The target was a winged helix-turn-helix transcriptional regulator from Actinomycetes, possibly a single domain of it: MPGSGRRSLLRELSRGELTFGGLKAALPELSDKVLAERLAALVDRGIADRIAHRGYPNRVTYSLTEAGNTLRPLLIELYRTGTRLQELQRGL

The starting binder was a nanobody of 117 residues: QVQLVESGGGLVQPGGSLRLSCAASRSISRFAFVGWYRQAPGKERESVASHVLEDTINYADSVKGRFTISRDNAKNTVYLQMNSLKPEDTAVYYCTTVDRRTSKESWGQGTQVTVSS

Computed backbone of the complex, before any changes:
């Protein structure tokens, strides 16, 4: 269902920096491809940061941007509203 | 529309090596996901190796240390180097992508890898 995995991803990113593997472990219901797709979309829209940490090997983490944290309540409500509209359309 | 063509499969003895190639019809630098899946007879398709957002590489536990994913952006080609092959690696191997802008999933036709005496 659209929206449920997206709220979970936003929640995990708001809790702090996570690697892709950490996000996979926190969201086992999402396949690697779906997680990659959704994470890429958040990064491209400026809602999430991709942070490269110096080291060998390099480590990449993800977290919400300032804009992402500001938008998070709105995005969560948007997903809830979308779910409710789908339920009303079935009842119509 | 992205076309993906796999090659390099075949019959190999246990302990042997193969290098799979996946030629893409478009630049692979624009994909959110580029990777290899495999499907053995009677089993579900499973992830083998992937590049996520061009700088994160993941491997299935069963292939870590034996398989290496790589790519050549100039040739729009993704590779899977498979070393120390075992009979349980026998499967059809598929190249797959997710376009970063459209979220569109693409799959190749697959290439058979058979590891047998």
């Amino acid at each position: 269902m659209p929206g449920s995995g997206r709220r979970s991803l936003l929640r995990e990113l708001s809790r702090g920096e996570l690697t892709f593997g950490g996000l996979k472990a926190a969201l086992p219901e999402l396949s690697d491809k779906v997680l990659a797709e959704r994470l890429a979309a958040l990064v491209d829209r400026g809602i999430a940061d991709r942070i490269a940490h110096r080291g060998y090997p390099n480590r990449v983490t993800y977290s919400l941007t300032e804009a992402g944290n500001t938008l998070r309540p709105l995005l969560i409500e948007l997903y809830r509203t979308g779910t409710r509209l789908q339920e009303l359309q079935r009842g119509l | 529309q992205v076309q993906l063509v796999e090659s390099g499969g075949g019959l190999v003895q246990p302990g042997g090596s193969l290098r799979l190639s996946c030629a893409a019809s478009r630049s692979i630098s624009r994909f959110a996901f580029v990777g290899w899946y495999r499907q053995a007879p009677g089993k579900e398709r499973e992830s083998v190796a992937s590049h996520v957002l061009e700088d994160t590489i993941n491997y299935a536990d069963s292939v870590k240390g034996r398989f290496t994913i790589s790519r050549d952006n100039a040739k729009n080609t993704v590779y899977l180097q498979m070393n120390s092959l075992k009979p349980e690696d026998t499967a059809v191997y598929y190249c797959t992508t997710v376009d970063r802008r459209t979220s569109k999933e693409s799959w190749g036709q697959g290439t058979q890898v058979t590891v047998s005496s």

The site on the target combined a helical face, bearing D32, K33, A36, E37, A40, A41 and D44, with F20 from another helix and strand residues including R50, V60 and Y62. The nanobody's CDR1 and CDR3 lay against the helical face, while CDR2 reached toward F20 and the strands. Residues are numbered sequentially along each chain, without an antibody scheme. All structures and changes in binding described here were predicted, and none was measured.

## Round 1: position 53

L53E replaced a CDR2 leucine that rested against the target's L39, A40 and Y62. The mutation was predicted to boost binding and was kept. In a shifted pose, the glutamate formed a salt bridge with target R50, hydrogen-bonded to Y62 and touched V60, while binder S50 and N58 gained hydrogen bonds to target D32. A carboxylate probably suited this spot because it could engage both an arginine and a tyrosine hydroxyl.

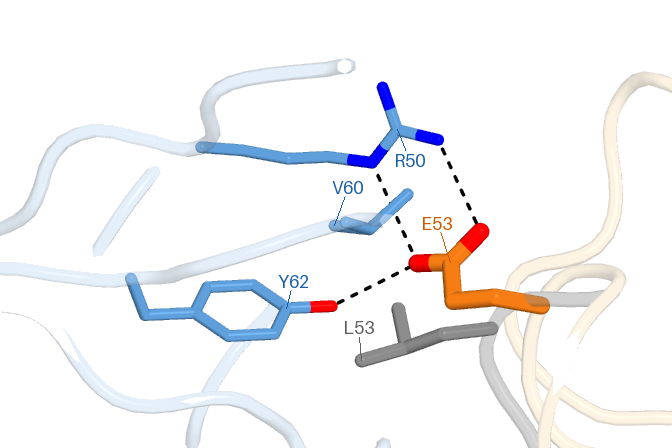
L53E beside target R50, V60 and Y62, with the old binder laid onto the new pose; old side chains are gray, new ones orange and target residues blue. These views use one predicted model apiece and draw its polar contacts as dashes; the discussion ignores those that don't recur across predictions.

## Round 2: positions 34 and 53

V34T/E53L changed a CDR1 valine with no stable target contact and restored the leucine in place of the glutamate paired with target R50. Computed binding went down. T34 also stayed clear of the target, while the pose shifted and L53 returned to target L39, A40 and Y62. This largely undid round 1, making the lost glutamate the likely cause.

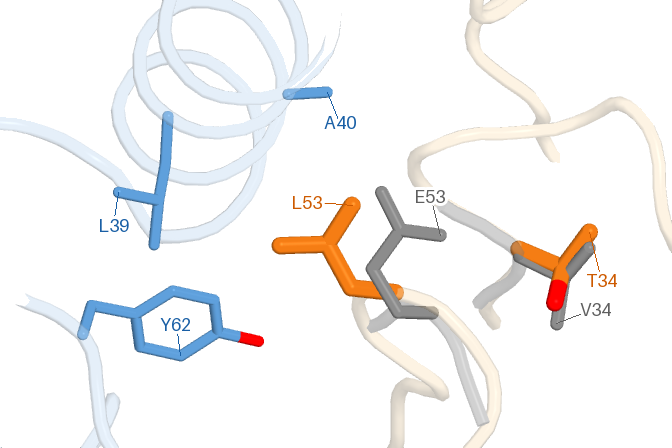
V34T/E53L with target L39, A40 and Y62, the old binder laid onto the new pose.

## Round 3: positions 33 and 53

F33L/E53W altered the CDR1 phenylalanine lying across target D32, K33 and A36, along with the glutamate at target R50. Predicted affinity fell sharply, and the complex could not be modelled reliably. Losing the ring's broad surface, the salt bridge or both may have been responsible.

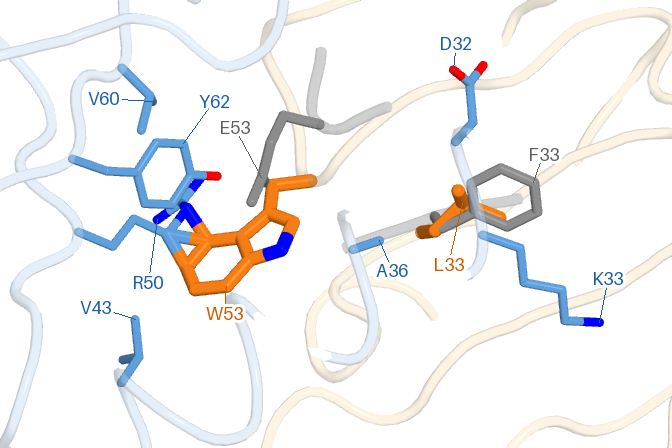
F33L/E53W with target residues including D32, K33, A36, R50 and Y62.

## Round 4: positions 33 and 53

F33D/E53L exchanged the same ring and glutamate for aspartate and leucine. The variant was far inferior by the score, with no trustworthy pose. Since leucine at 53 had allowed a pose before, the aspartate plausibly added harm by bringing negative charge near target D32.

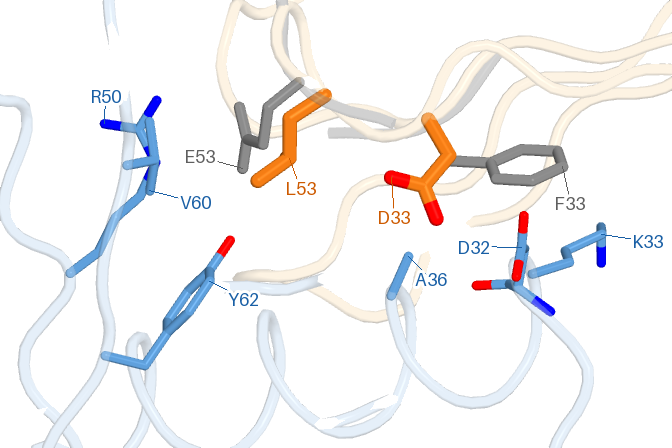
F33D/E53L laid onto the earlier pose, near target D32, K33, A36, R50 and Y62.

## Round 5: positions 54, 100 and 103

E54N/R100Y/S103W changed a CDR2 glutamate hydrogen-bonded to target N58, a CDR3 arginine beside target R50, and a CDR3 serine against target A40 and A41. Together they were predicted to impair binding severely. The binder's placement became uncertain; tryptophan may have been too bulky for the serine's space, but no single mutation could be blamed.

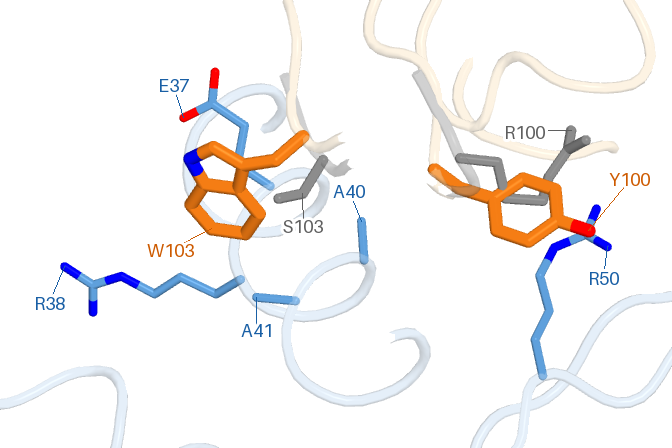
R100Y and S103W with target E37, R38, A40, A41 and R50.

## Round 6: positions 53 and 55

E53M/D55K replaced the glutamate at target R50 and a CDR2 aspartate that touched target R59 and hydrogen-bonded to the V60 backbone. Computed binding dropped steeply, and no dependable pose emerged. Removing two acids and adding a lysine probably made CDR2 a poor match for these arginine-bearing strands.

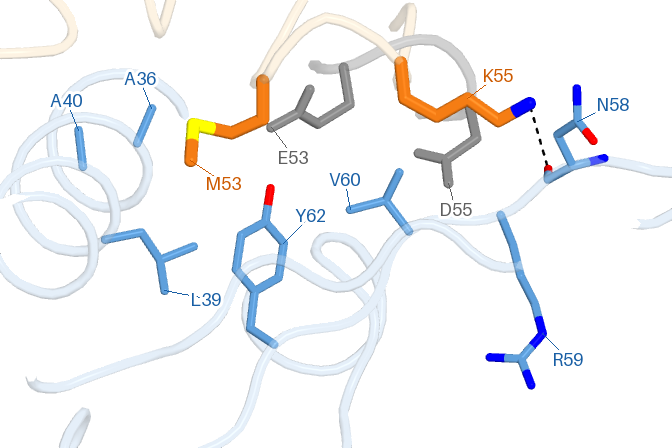
E53M/D55K with target residues including R59, V60 and Y62.

## Round 7: positions 32 and 98

A32I/V98I enlarged a CDR1 alanine that made no lasting contact and a CDR3 valine set against target K33 and E37. Predicted affinity rose, and both mutations were carried forward. I32 now reached target A36 and I98 kept the valine's partners, although binder D55 lost its backbone hydrogen bond. Fuller hydrophobic coverage of the helix was a likely explanation, but the two contributions were not separated.

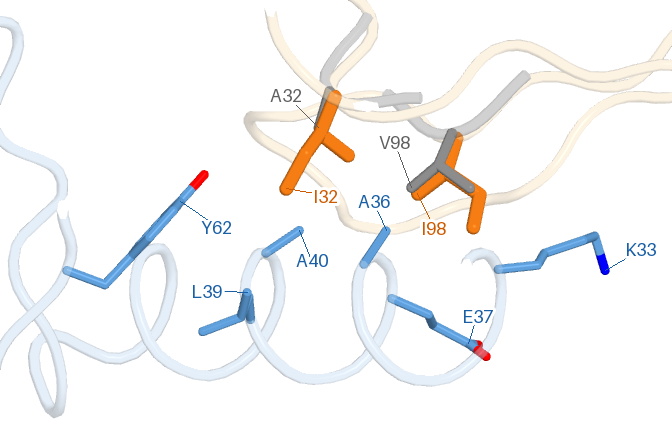
A32I/V98I with target residues including K33, A36, E37 and A40.

## Round 8: positions 56, 98 and 99

T56N/I98L/D99K involved a CDR2 threonine against target F20, the isoleucine at target K33 and E37, and a CDR3 aspartate that only grazed target A40. This set was predicted to diminish binding greatly. N56 and K99 retained their predecessors' contacts, but L98 traded target K33 for A36, and binder S103 left A40. Altered branching at 98 may have disturbed the fit of CDR3, though the contacts hardly explained so large a loss.

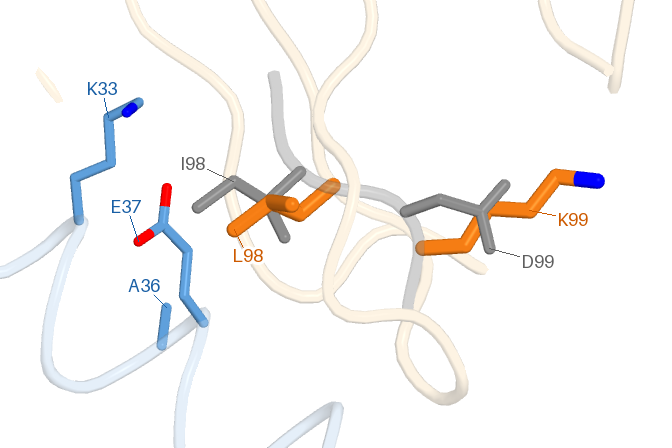
I98L and D99K with target K33, A36 and E37.

## Round 9: positions 53, 58 and 103

E53L/N58I/S103L put aliphatic side chains in place of the glutamate at target R50, the CDR2 asparagine hydrogen-bonded to target D32, and the serine at target A40 and A41. By the score, the result was much inferior to the best design so far. No reliable pose was found, perhaps because both polar attachments in CDR2 disappeared together.

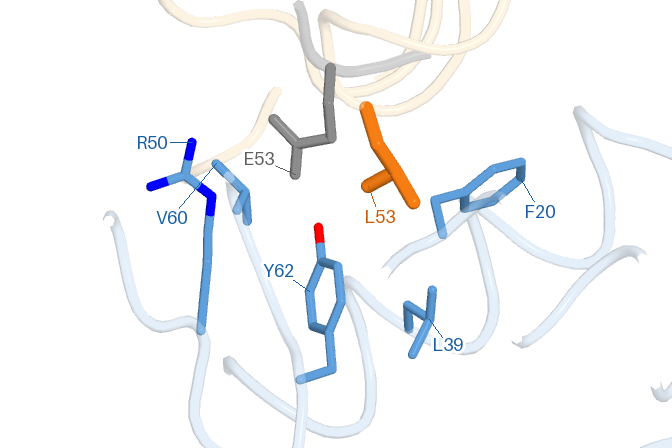
E53L near target F20, L39, R50, V60 and Y62, with the variant laid onto the earlier pose.

## Round 10: position 56

T56S removed a methyl group from the threonine touching target F20. Predicted affinity was essentially unchanged, and the threonine stayed. Serine still met F20, and binder I32 picked up target A40, so the methyl appeared dispensable.

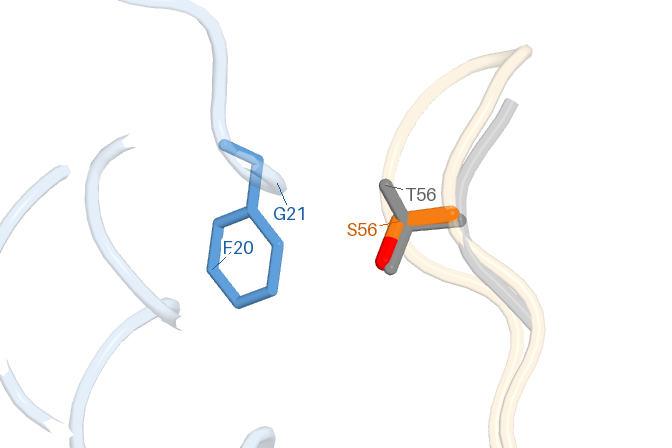
T56S beside target F20 and G21.

## Round 11: positions 30 and 105

R30S/E105D replaced a CDR1 arginine with no persistent contact and shortened a CDR3 glutamate that paired with target K33 but lay close to target E37. Computed binding went up, and the pair was retained. D105 preserved the salt bridge without the close approach to E37, binder I32 gained target A40, and S30 remained off the interface. The shorter acid may have eased repulsion, although R30S could also have contributed.

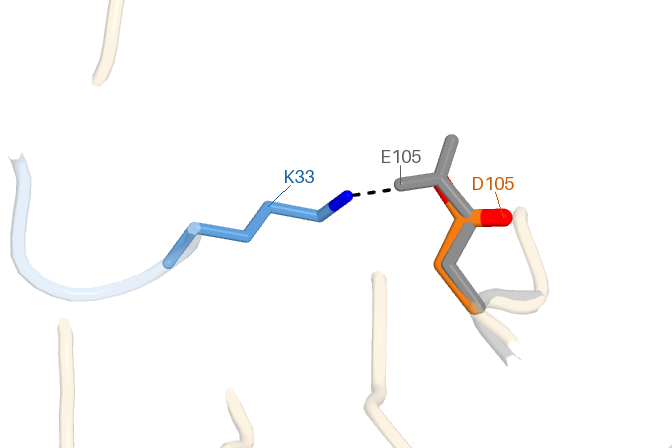
E105D beside target K33.

## Round 12: position 103

S103P placed proline where serine had met target A40 and A41. Computed binding held about level, so the mutation was not adopted. Proline kept both contacts and added target D44, but binder D105 came near target E37 and binder S50 lost some contact with target D32. These changes may have offset one another.

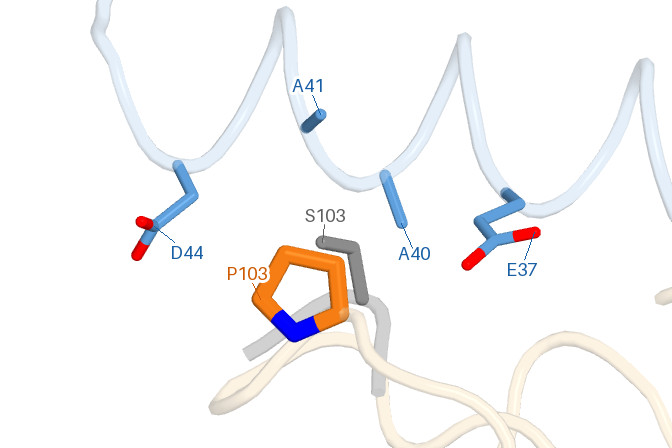
S103P with target E37, A40, A41 and D44.

## Round 13: positions 33, 103 and 105

F33Y/S103Q/D105Y changed the ring over target D32, K33 and A36, the serine at target A40 and A41, and the aspartate paired with K33. The combination was predicted to impair binding. Y33 kept the ring's contacts, and Q103 added a hydrogen bond to the A40 backbone. Y105 lay against target K33 and E37 but could form no salt bridge, and framework W107 lost contact with K33. Poorer accommodation of that lysine was a plausible cause.

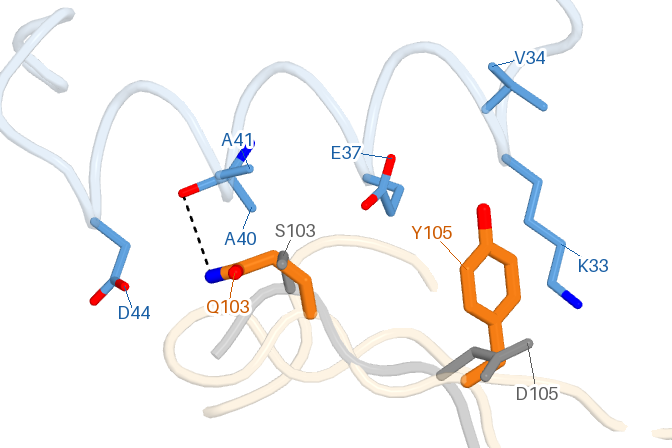
S103Q and D105Y with target residues including K33, E37, A40, A41 and D44.

## Round 14: positions 54, 58 and 103

E54D/N58F/S103G altered a glutamate now only brushing target N58, the binder asparagine bonded to target D32, and the serine at target A40 and A41. Predicted affinity fell. D54 made no stable contact, F58 leaned on target F20 and D32 without the hydrogen bond, and G103 scarcely reached the helix. Binder I32 also lost target A40, so thinner coverage there may have mattered.

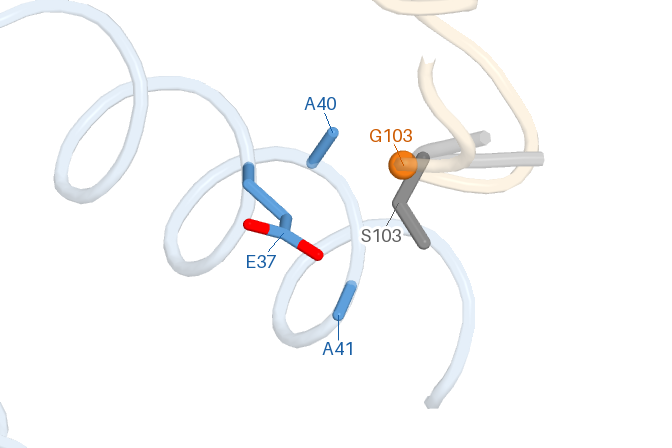
S103G with target E37, A40 and A41.

## Round 15: positions 53 and 98

E53L/I98V returned two residues to their starting identities, replacing the glutamate at target R50 and Y62 and the isoleucine against target K33, A36 and E37. The variant was far inferior by the score and could not be placed with confidence. Both old residues had given a pose in the starting design, so the intervening mutations may have made the binder more dependent on their replacements.

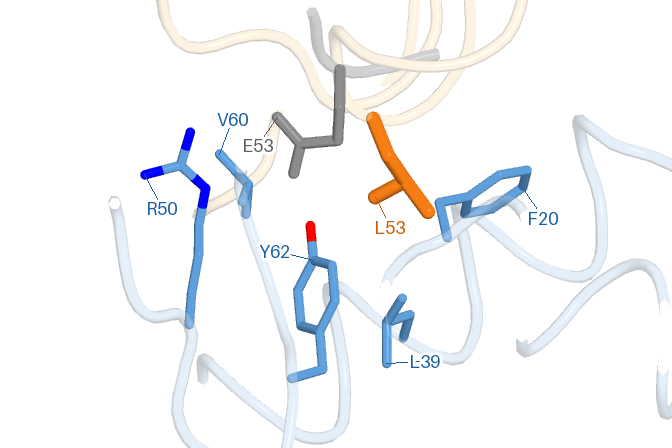
E53L laid onto the earlier pose, with target F20, L39, R50, V60 and Y62.

## Round 16: position 100

R100V removed the binder arginine that lay against the like-charged R50 of the target. The mutation was predicted to diminish binding. Valine touched target A40, V43 and R50, but binder I32 lost A40 and binder D105 approached target E37. Those side effects may have outweighed any relief of repulsion, a reminder that an awkward-looking charge pair is not always worth removing.

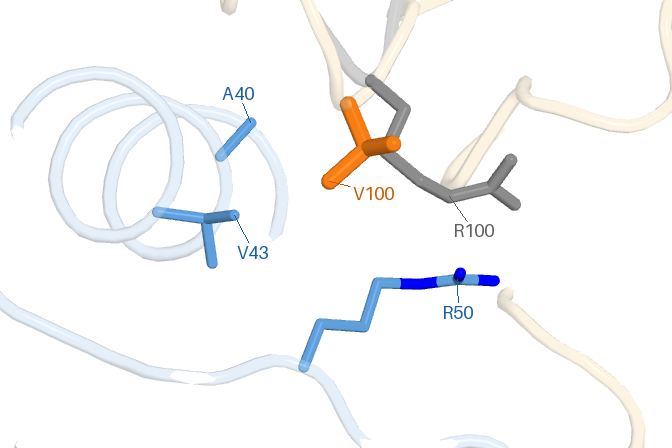
R100V with target A40, V43 and R50.

## Round 17: positions 58, 99 and 103

N58Y/D99R/S103P replaced the asparagine bonded to target D32, the aspartate skimming target A40, and the serine at A40 and A41. This design was superior by the score and became the best design so far. Y58 lay against target F20 and D32, R99 remained marginal, and P103 extended to target D44, which also gained a hydrogen bond from the backbone of binder T102. Proline alone had been neutral, and phenylalanine at 58 had made similar contacts in an inferior variant, so the gain may have depended on the combination.

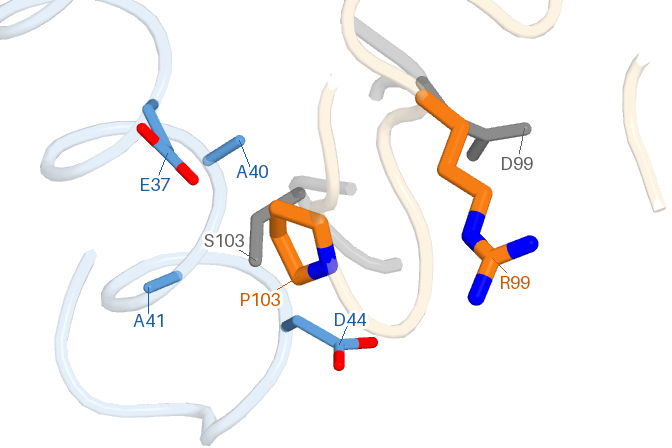
D99R and S103P with target E37, A40, A41 and D44.

## Round 18: positions 33, 53 and 105

F33E/E53W/D105E changed the ring over target D32, K33 and A36, the glutamate at target R50, and the aspartate at K33. Computed binding went down drastically, leaving no credible pose. As in rounds 3 and 4, the ring and glutamate were lost together, and an acid near target D32 may have compounded the damage.

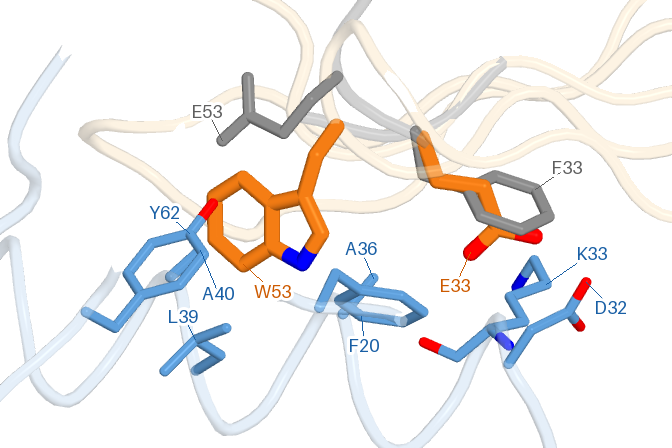
F33E and E53W laid onto the earlier pose, with target residues including D32, K33, A36 and Y62.

## Round 19: positions 96 and 100

T96Y/R100K enlarged a CDR3 threonine touching target K33 and exchanged the arginine near target R50 for lysine. Predicted affinity fell by a wide margin. Y96 kept K33 and hydrogen-bonded to target E37, while K100 still faced R50. However, binder Y37 lost target K33, Y58 lost target D32 and P103 lost target A41. The larger ring may have pushed the surfaces apart, although the lysine's share was unknown.

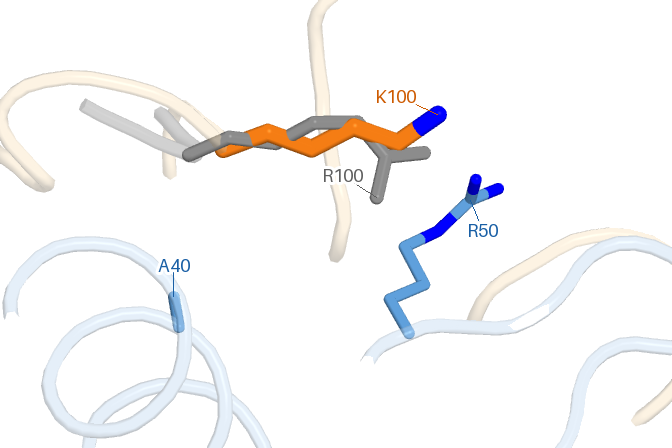
R100K with target A40 and R50.

## The resulting design

The best design overall came from round 17: QVQLVESGGGLVQPGGSLRLSCAASRSISSFIFVGWYRQAPGKERESVASHVEEDTIYYADSVKGRFTISRDNAKNTVYLQMNSLKPEDTAVYYCTTIRRRTPKDSWGQGTQVTVSS

It carried R30S/A32I/L53E/N58Y/V98I/D99R/S103P/E105D, had a confidently modelled interface, and was predicted to bind far better than the starting nanobody.

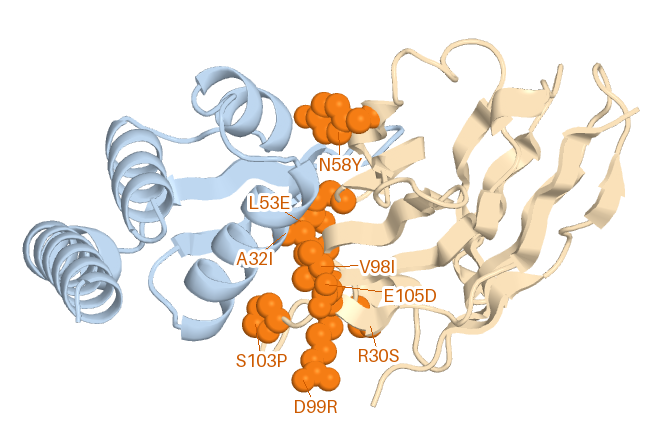
The final complex, with the target pale blue, the binder pale orange and side chains that differ from the start as orange spheres.

## What the predictions favored

The predictions favored a binder that covered the target's helical face with nonpolar side chains and met its basic residues with acids. The clearest preference was for glutamate at binder position 53, pairing with target R50 and Y62; every variant that removed it scored lower. Target K33 was best served by a short acid at 105, surrounded by binder F33, Y37, T96, I98 and W107. Isoleucines at 32 and 98 suited the stretch from target K33 to A40, and serine or proline at 103 fitted against A40 and A41. Near target F20, position 56 accepted threonine or serine, and tyrosine at 58 was favored in combination with R99 and P103.

The predictions argued against hydrophobic residues at binder position 53 and against valine in place of R100. More tentatively, since these mutations were only tried alongside others, they disfavored acids or leucine at 33, lysine at 55, loss of the acid at 105, and large aromatic side chains at 96 or 103.